Client: My target is a DUF3768 domain-containing protein: MVEYPNKTAQARRRDLTPTERIKLLNDWLRMHGGGGRIAMTAGIAALEDELRNKVIAAVRGFDAFDDDNDPHGEHDCATIEVEDVSILFKIDYYDLTLSHHSPDHSDPDVTCRVLTLMLAEEY

My starting binder is a nanobody: EVQLQASGGGLVQAGGSLRLSCAASGSTFGRAPMAWYRQSPGKERELVAKSRTLGNIYADSVKGRFTISNDAAKNTVDLQMNSLKPEDTAVYYCNAEYFVKTRGHLRKGDVWGQGTQVTVSS

Here is the predicted structure of the unmutated complex.
């Protein structure tokens, strides 16, 4: 019945800064597909199936964030090289109507989180 | 932080071939498309070729003679120049786009290599 043990979840949430909360929500969406929407650009859709599947897997498994590509610690975007194809993934934060920027990126109750996979050259 | 090193220029007779190479190095965010430009005496810098997954771009004046190629393992982009003409005489520059993450924003910038002289004699 309980998705999180109340004691563990409360302790972890009490210790989190807004940035740490954003990172966890972004990781959840990228790694597990939960808590948001996933979109692909025309360039990604046009890849051959095997390559596209490798791209999706590489995004899901990406863990090479560092001070250069993620200086603010949000895990919201990065580039990945897959078989000479340069991929960009990027999470954007909208309000629940998808009409404006989210008022609070750390609050899933007011944020629609959208992960987009694209070719780097499409950005 | 990104640095580009171009090489391979020189003097060649008309009809000859050269291969330019551009190596990217540095600790910047993300690798992005690389390109070759050239600047002839008295003219503006112009695009020669740009490497893209969705299809490489070539200037009309070099189509069929020049080929851009990418080597992700070496972080290099090469320009194979065949059937060279005196009109191809120029300083050739490589260019790379890169991403810069700032607070709340992702920006795209570019960097230029040092030029390499190509001279085609008749």
């Amino acid at each position: 019945m309980v998705e999180y043990p109340n004691k563990t979840a409360q302790a972890r949430r009490r210790d989190l800064t807004p940035t740490e909360r954003i990172k966890l929500l972004n990781d959840w969406l990228r790694m597990h597909g939960g808590g948001g929407r996933i979109a692909m650009t025309a360039g990604i859709a046009a890849l051959e199936d095997e390559l596209r599947n490798k791209v999706i897997a590489a995004v899901r498994g990406f863990d090479a964030f560092d001070d250069d590509n993620d200086p603010h610690g949000e895990h919201d975007c990065a580039t990945i090289e897959v078989e000479d194809v340069s991929i960009l993934f990027k999470i954007d934060y909208y309000d629940l109507t998808l009409s404006h920027h989210s008022p609070d990126h750390s609050d899933p109750d007011v944020t629609c989180r959208v992960l987009t996979l694209m070719l780097a050259e499409e950005y | 932080e990104v640095q580009l090193q171009a090489s391979g220029g020189g003097l060649v007779q008309a009809g000859g071939s050269l291969r330019l190479s551009c190596a990217a190095s540095g600790s910047t965010f993300g690798r992005a498309p690389m390109a070759w430009y050239r600047q002839s005496p008295g003219k503006e810098r112009e695009l020669v070729a740009k490497s893209r997954t969705l299809g490489n771009i070539y200037a009309d004046s070099v189509k069929g003679r020049f080929t851009i190629s990418n080597d992700a393992a070496k972080n290099t982009v090469d320009l194979q120049m065949n059937s060279l003409k005196p009109e191809d005489t120029a300083v050739y520059y490589c260019n790379a786009e890169y991403f810069v993450k700032t607070r709340g924003h992702l920006r795209k910038g570019d960097v230029w290599g040092q030029g390499t002289q190509v001279t085609v004699s008749s």

How does it sit on the target?

Consultant: The structures and outcomes here are all computed predictions, untested by experiment. Numbering is sequential along each chain. In CDR1, Phe29 lies against target Asn69, Cys77 and Ala78. In CDR2, Thr53 and Leu54 hydrogen-bond to target Glu121. In CDR3, Phe99 and Leu106 cover target Leu88 and Tyr123, while Lys101 pairs with target Asp76.

Client: What impact does S27G+R52D+F99L have on binding strength?

Consultant: Predicted strength drops sharply. In the starting design, Phe99 packs against target Thr79, Leu88, Ala120 and Tyr123, Arg52 meets target Glu121, and Ser27 grazes target Asp68. The mutant has no reliable pose. Leucine may underfill the ring's space, and aspartate may repel Glu121.

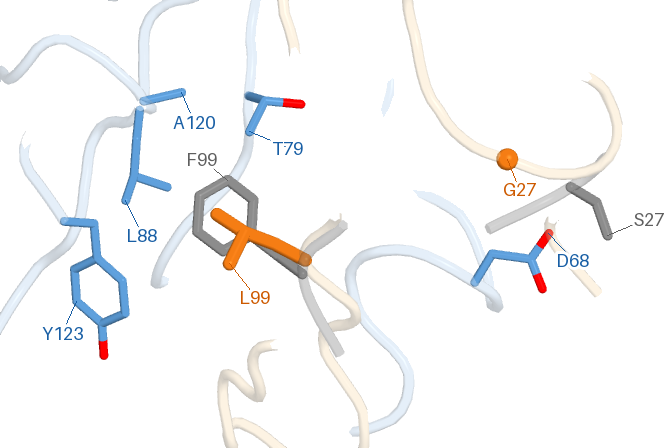
F99L and S27G on the earlier pose, with old side chains gray, new ones orange, and target Asp68, Thr79, Leu88, Ala120 and Tyr123 blue. Here and below, any dashes link polar atoms that lie close in one sampled model; the text counts only contacts that most of the models share.

Client: Would you expect T53I+L54N+L106I to help engagement?

Consultant: No, it should hinder it severely, and no dependable pose emerges. Ile53 lacks a hydroxyl to offer target Glu121, Asn54 puts a polar group by target Leu119, and Ile106 branches differently beside target Leu88 and Tyr123. Any of these could be responsible.

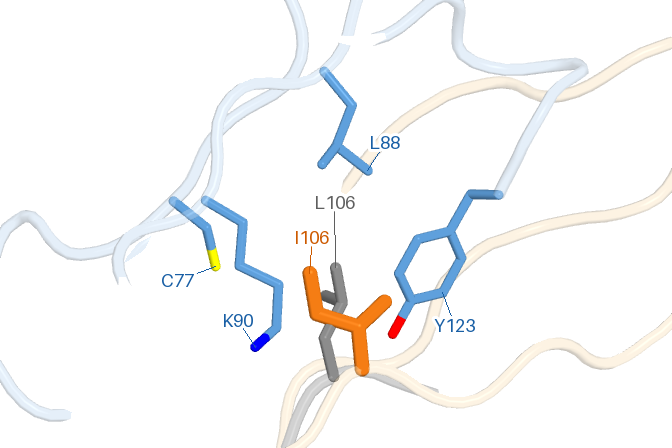
L106I beside target Cys77, Leu88, Lys90 and Tyr123.

Client: I'm thinking about T53S+G109K. Worth it?

Consultant: Probably, yes. A gain is predicted, so this becomes the working design. Ser53 keeps threonine's hydrogen bonds to target Glu121 and its packing against Val85 and Leu119. Binder position 109 makes no lasting contact before or after, so the contacts leave the gain unexplained.

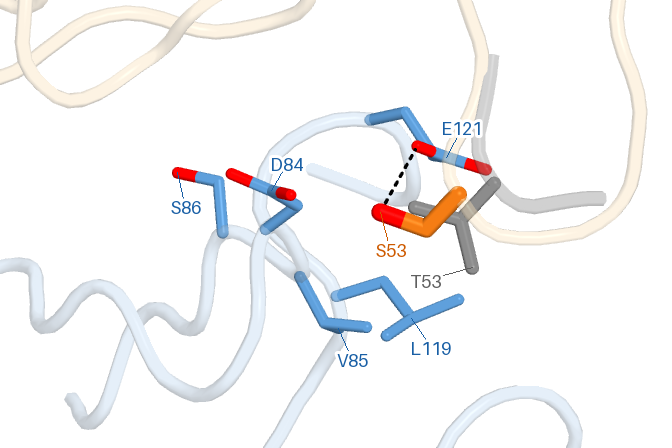
T53S among target Val85, Ser86, Leu119 and Glu121.

Client: Does K101F+R103Q impair binding?

Consultant: Yes, predicted binding is badly impaired. In the working design, Lys101 forms salt bridges with target Asp70 and Asp76, while Arg103 brushes target His72. The mutant cannot be placed reliably, plausibly because it removes positive charge facing an acidic loop.

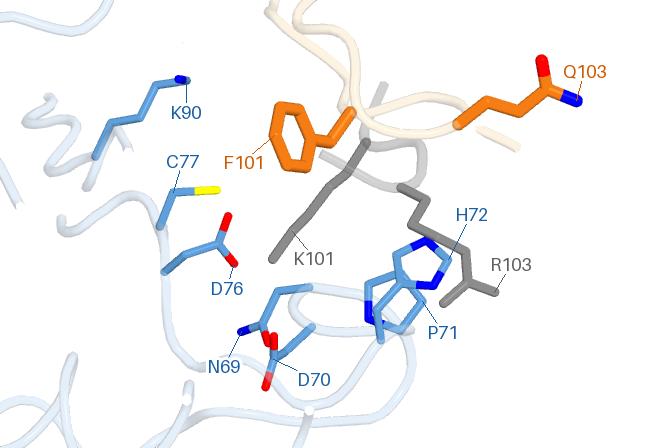
K101F+R103Q on the earlier pose, near target Asp70, His72 and Asp76.

Client: Does L106H retain, exceed or fall short of the working design's binding?

Consultant: It is predicted to fall far short. Leu106 nestles among target Cys77, Leu88, Lys90 and Tyr123, with a backbone hydrogen bond to Tyr123. Histidine alone is enough to lose a credible pose, suggesting that this largely nonpolar patch suits a polar ring poorly.

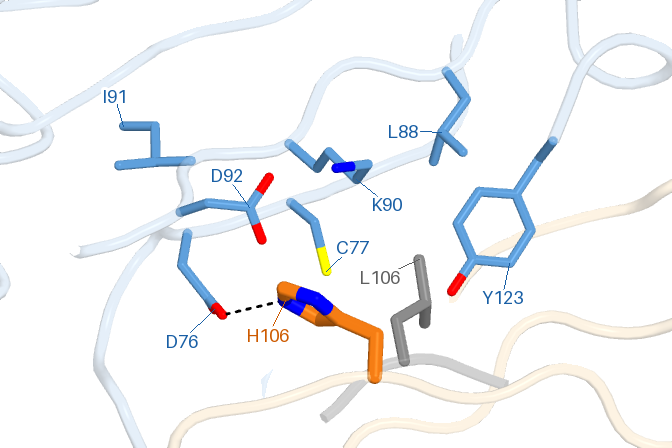
L106H among target Cys77, Leu88, Lys90 and Tyr123.

Client: How does S27R+T28K+R103T affect binding strength?

Consultant: Computed strength decreases steeply, leaving the pose uncertain. Ser27 hydrogen-bonds to target Asp68, which Thr28 skims, and Arg103 lightly touches target His72. Positive charges near Asp68 look attractive, but their bulk, or the loss of serine's bond or of Arg103, may outweigh that.

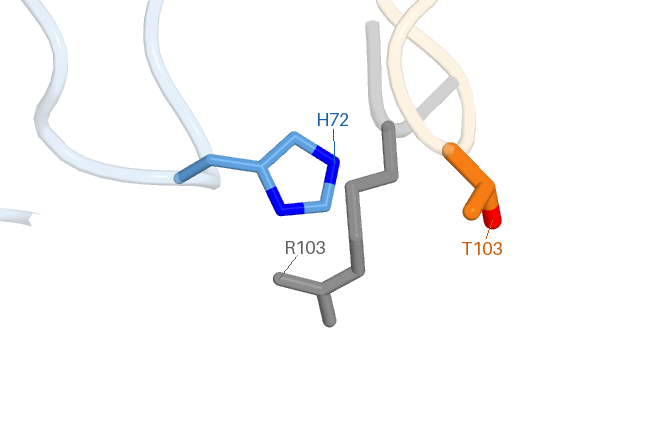
R103T beside target His72.

Client: Should A32F help the binder engage?

Consultant: No, it is expected to hinder engagement. Ala32 just reaches target Ala120, whereas Phe32 finds no stable contact. The ring may be too large to settle there.

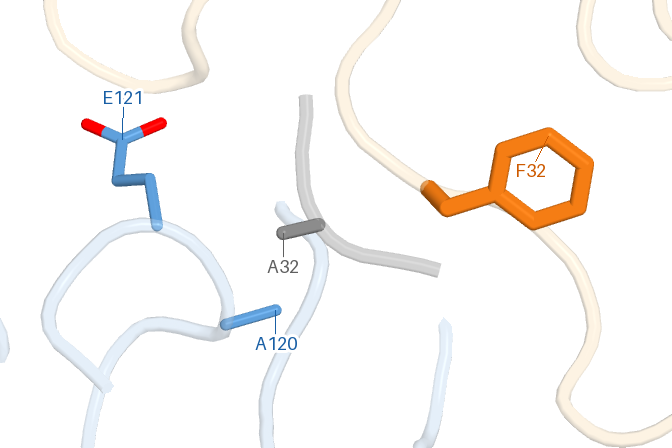
A32F near target Ala120 and Glu121.

Client: Is S27K+R52D worth making?

Consultant: Probably not; binding is predicted to fall heavily, with no trustworthy pose. The mutant removes the serine bonded to target Asp68 and puts an acid where Arg52 grazes target Glu121. Repulsion is plausible, but both mutants carrying R52D also change Ser27, so the effects cannot be separated.

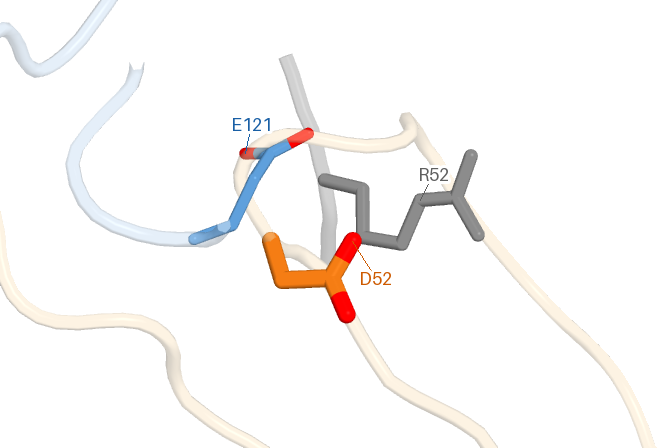
R52D on the earlier pose, beside target Glu121.

Client: Does R31I+R52K+R107E impair binding?

Consultant: No, it improves predicted binding and becomes the working design. Lys52 rests more fully against target Glu121 than arginine does, keeping a positive charge by that acid, and Phe29 gains contact with target Thr79. Meanwhile, Ile31 loses Arg31's backbone hydrogen bond to target Ser86, Glu107 loses a faint contact with target Tyr123, and Leu54 loses its backbone bond to Glu121. Better packing may compensate, but no single substitution can be credited.

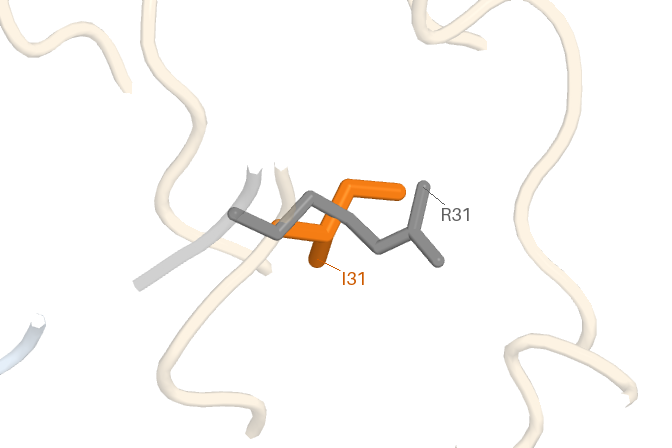
R31I, with no target residue close enough to draw.

Client: How does G30Y+A32D compare with the working design?

Consultant: Its modelled binding falls far short. Gly30 sits at the edge of target Thr79, and Ala32 skims target Ser86 and Ala120. The mutant has no convincing pose. Tyrosine may crowd or reshape the loop, and aspartate may be costly to bury.

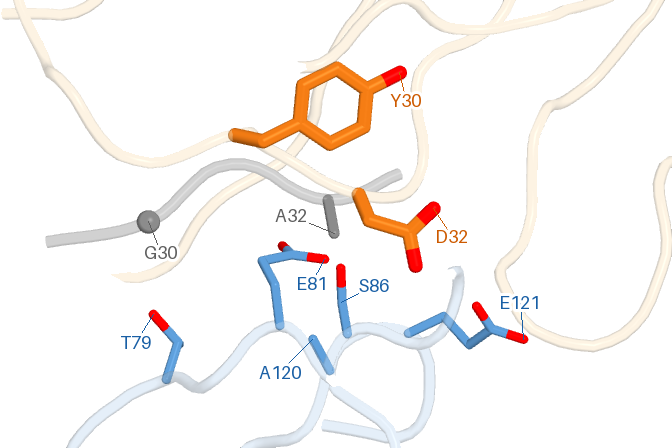
G30Y+A32D on the earlier pose, near target Thr79, Ser86 and Ala120.

Client: What does S53Y+L54V do to binding strength?

Consultant: Predicted strength decreases greatly, and the pose becomes unreliable. Ser53 hydrogen-bonds to target Glu121 and the backbone of Ser86, while Leu54 leans on target Gly43 and Leu119. Tyrosine is probably too big for serine's niche, and valine may lack leucine's reach.

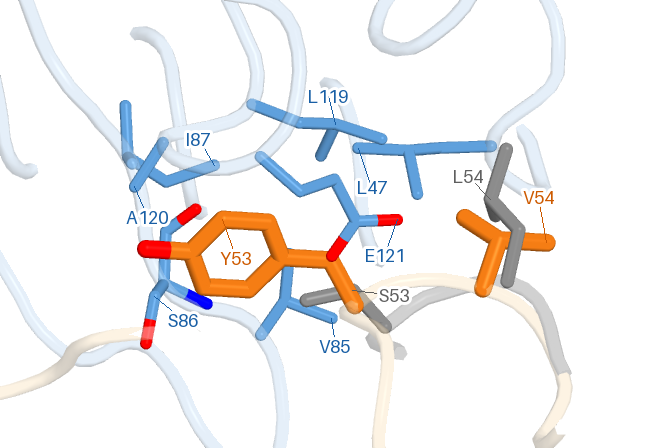
S53Y+L54V on the earlier pose, near target Ser86, Leu119 and Glu121.

Client: Would you expect P33I to help?

Consultant: Yes, it is predicted to help, and it joins the working design. Like proline, Ile33 packs against target Glu121. Elsewhere, Leu54 gains target Ala46, Ser53 loses target Leu119, and binder Asp71 approaches the like-charged target Asp84. Replacing a rigid proline may let the loops settle better, though these mixed changes give no clear explanation.

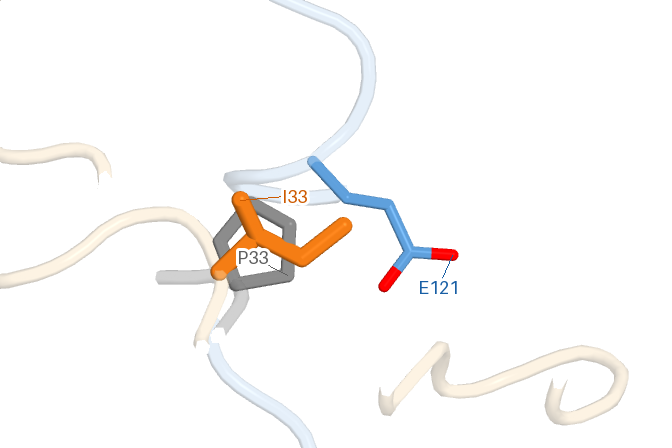
P33I beside target Glu121.

Client: What about R103H+K108V? Worth it?

Consultant: Probably not; a large loss is predicted. In the working design, Arg103 now lies against target His72 and forms a salt bridge with Glu74, while Lys108 hydrogen-bonds to the backbone of target Tyr123. The mutant finds no firm pose, perhaps because mostly neutral histidine replaces the charge poorly and valine's side chain cannot donate that bond.

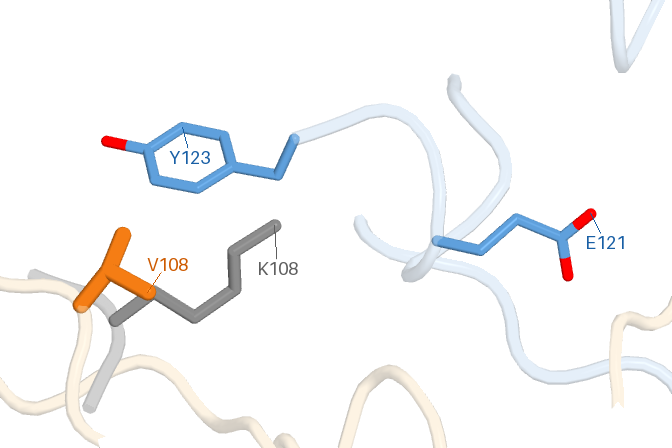
K108V on the earlier pose, near target Glu121 and Tyr123.

Client: Does T28V+F29Q+L54I impair binding?

Consultant: Yes, modelled binding is severely impaired. Phe29 spans target Asn69, Cys77, Ala78, Thr79 and Leu88. Of these, Gln29 keeps only Asn69, adding a hydrogen bond to the backbone of target Asp68. Val28 meets Asp68 more loosely than threonine, and Ile54 trades packing against target Gly43, Ala46 and Leu119 for a backbone bond to Glu121. The new bonds apparently cannot repay the lost packing.

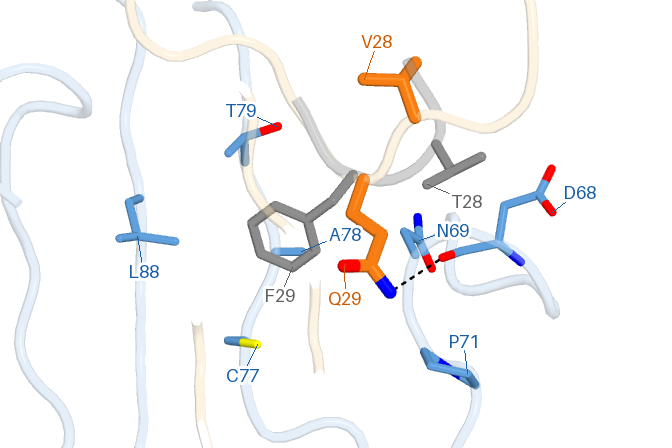
F29Q and T28V near target Asp68, Asn69, Cys77, Thr79 and Leu88.

Client: Does G30D+L54F+L106Q match, exceed or trail the working design?

Consultant: It is predicted to trail far behind, without a dependable pose. Asp30 adds charge beside target Thr79, Phe54 may crowd target Gly43, Ala46 and Leu119, and Gln106 brings a polar group to target Leu88 and Tyr123. That echoes L106H, though any of the three could contribute.

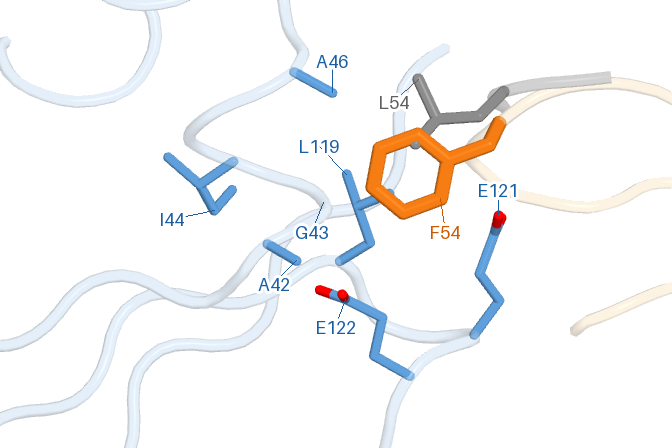
L54F on the earlier pose, near target Gly43, Ala46 and Leu119.

Client: Which design comes out best overall?

Consultant: The one carrying R31I+P33I+R52K+T53S+R107E+G109K, predicted to bind far better than the start: EVQLQASGGGLVQAGGSLRLSCAASGSTFGIAIMAWYRQSPGKERELVAKSKSLGNIYADSVKGRFTISNDAAKNTVDLQMNSLKPEDTAVYYCNAEYFVKTRGHLEKKDVWGQGTQVTVSS

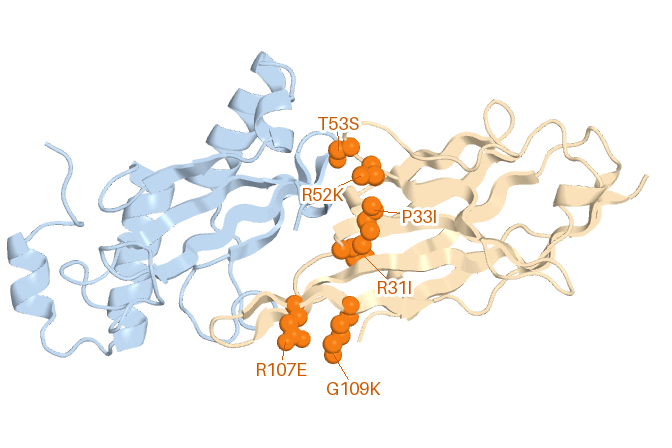
The final complex, target pale blue and binder pale orange, with side chains that differ from the start as orange spheres.

Client: What does this target want from a binder?

Consultant: The predictions favor a nonpolar center, with Phe29, Phe99 and Leu106 around target Leu88, and Leu54 against target Leu119. Around target Glu121, they favor isoleucine at binder position 33, a positive residue at 52 and a small hydroxyl side chain at 53. Binder Lys101 and Arg103 complement target Asp76 and Glu74, and Lys108 donates a hydrogen bond to the backbone of target Tyr123.

They disfavor polar replacements in that center, bulk or charge at binder positions 27, 30 and 32, a large residue at 53, an acid at 52, and removing the positive charges that face the acidic loop. Only positions 32, 33 and 106 are changed in isolation, so the other preferences are inferences from combined substitutions.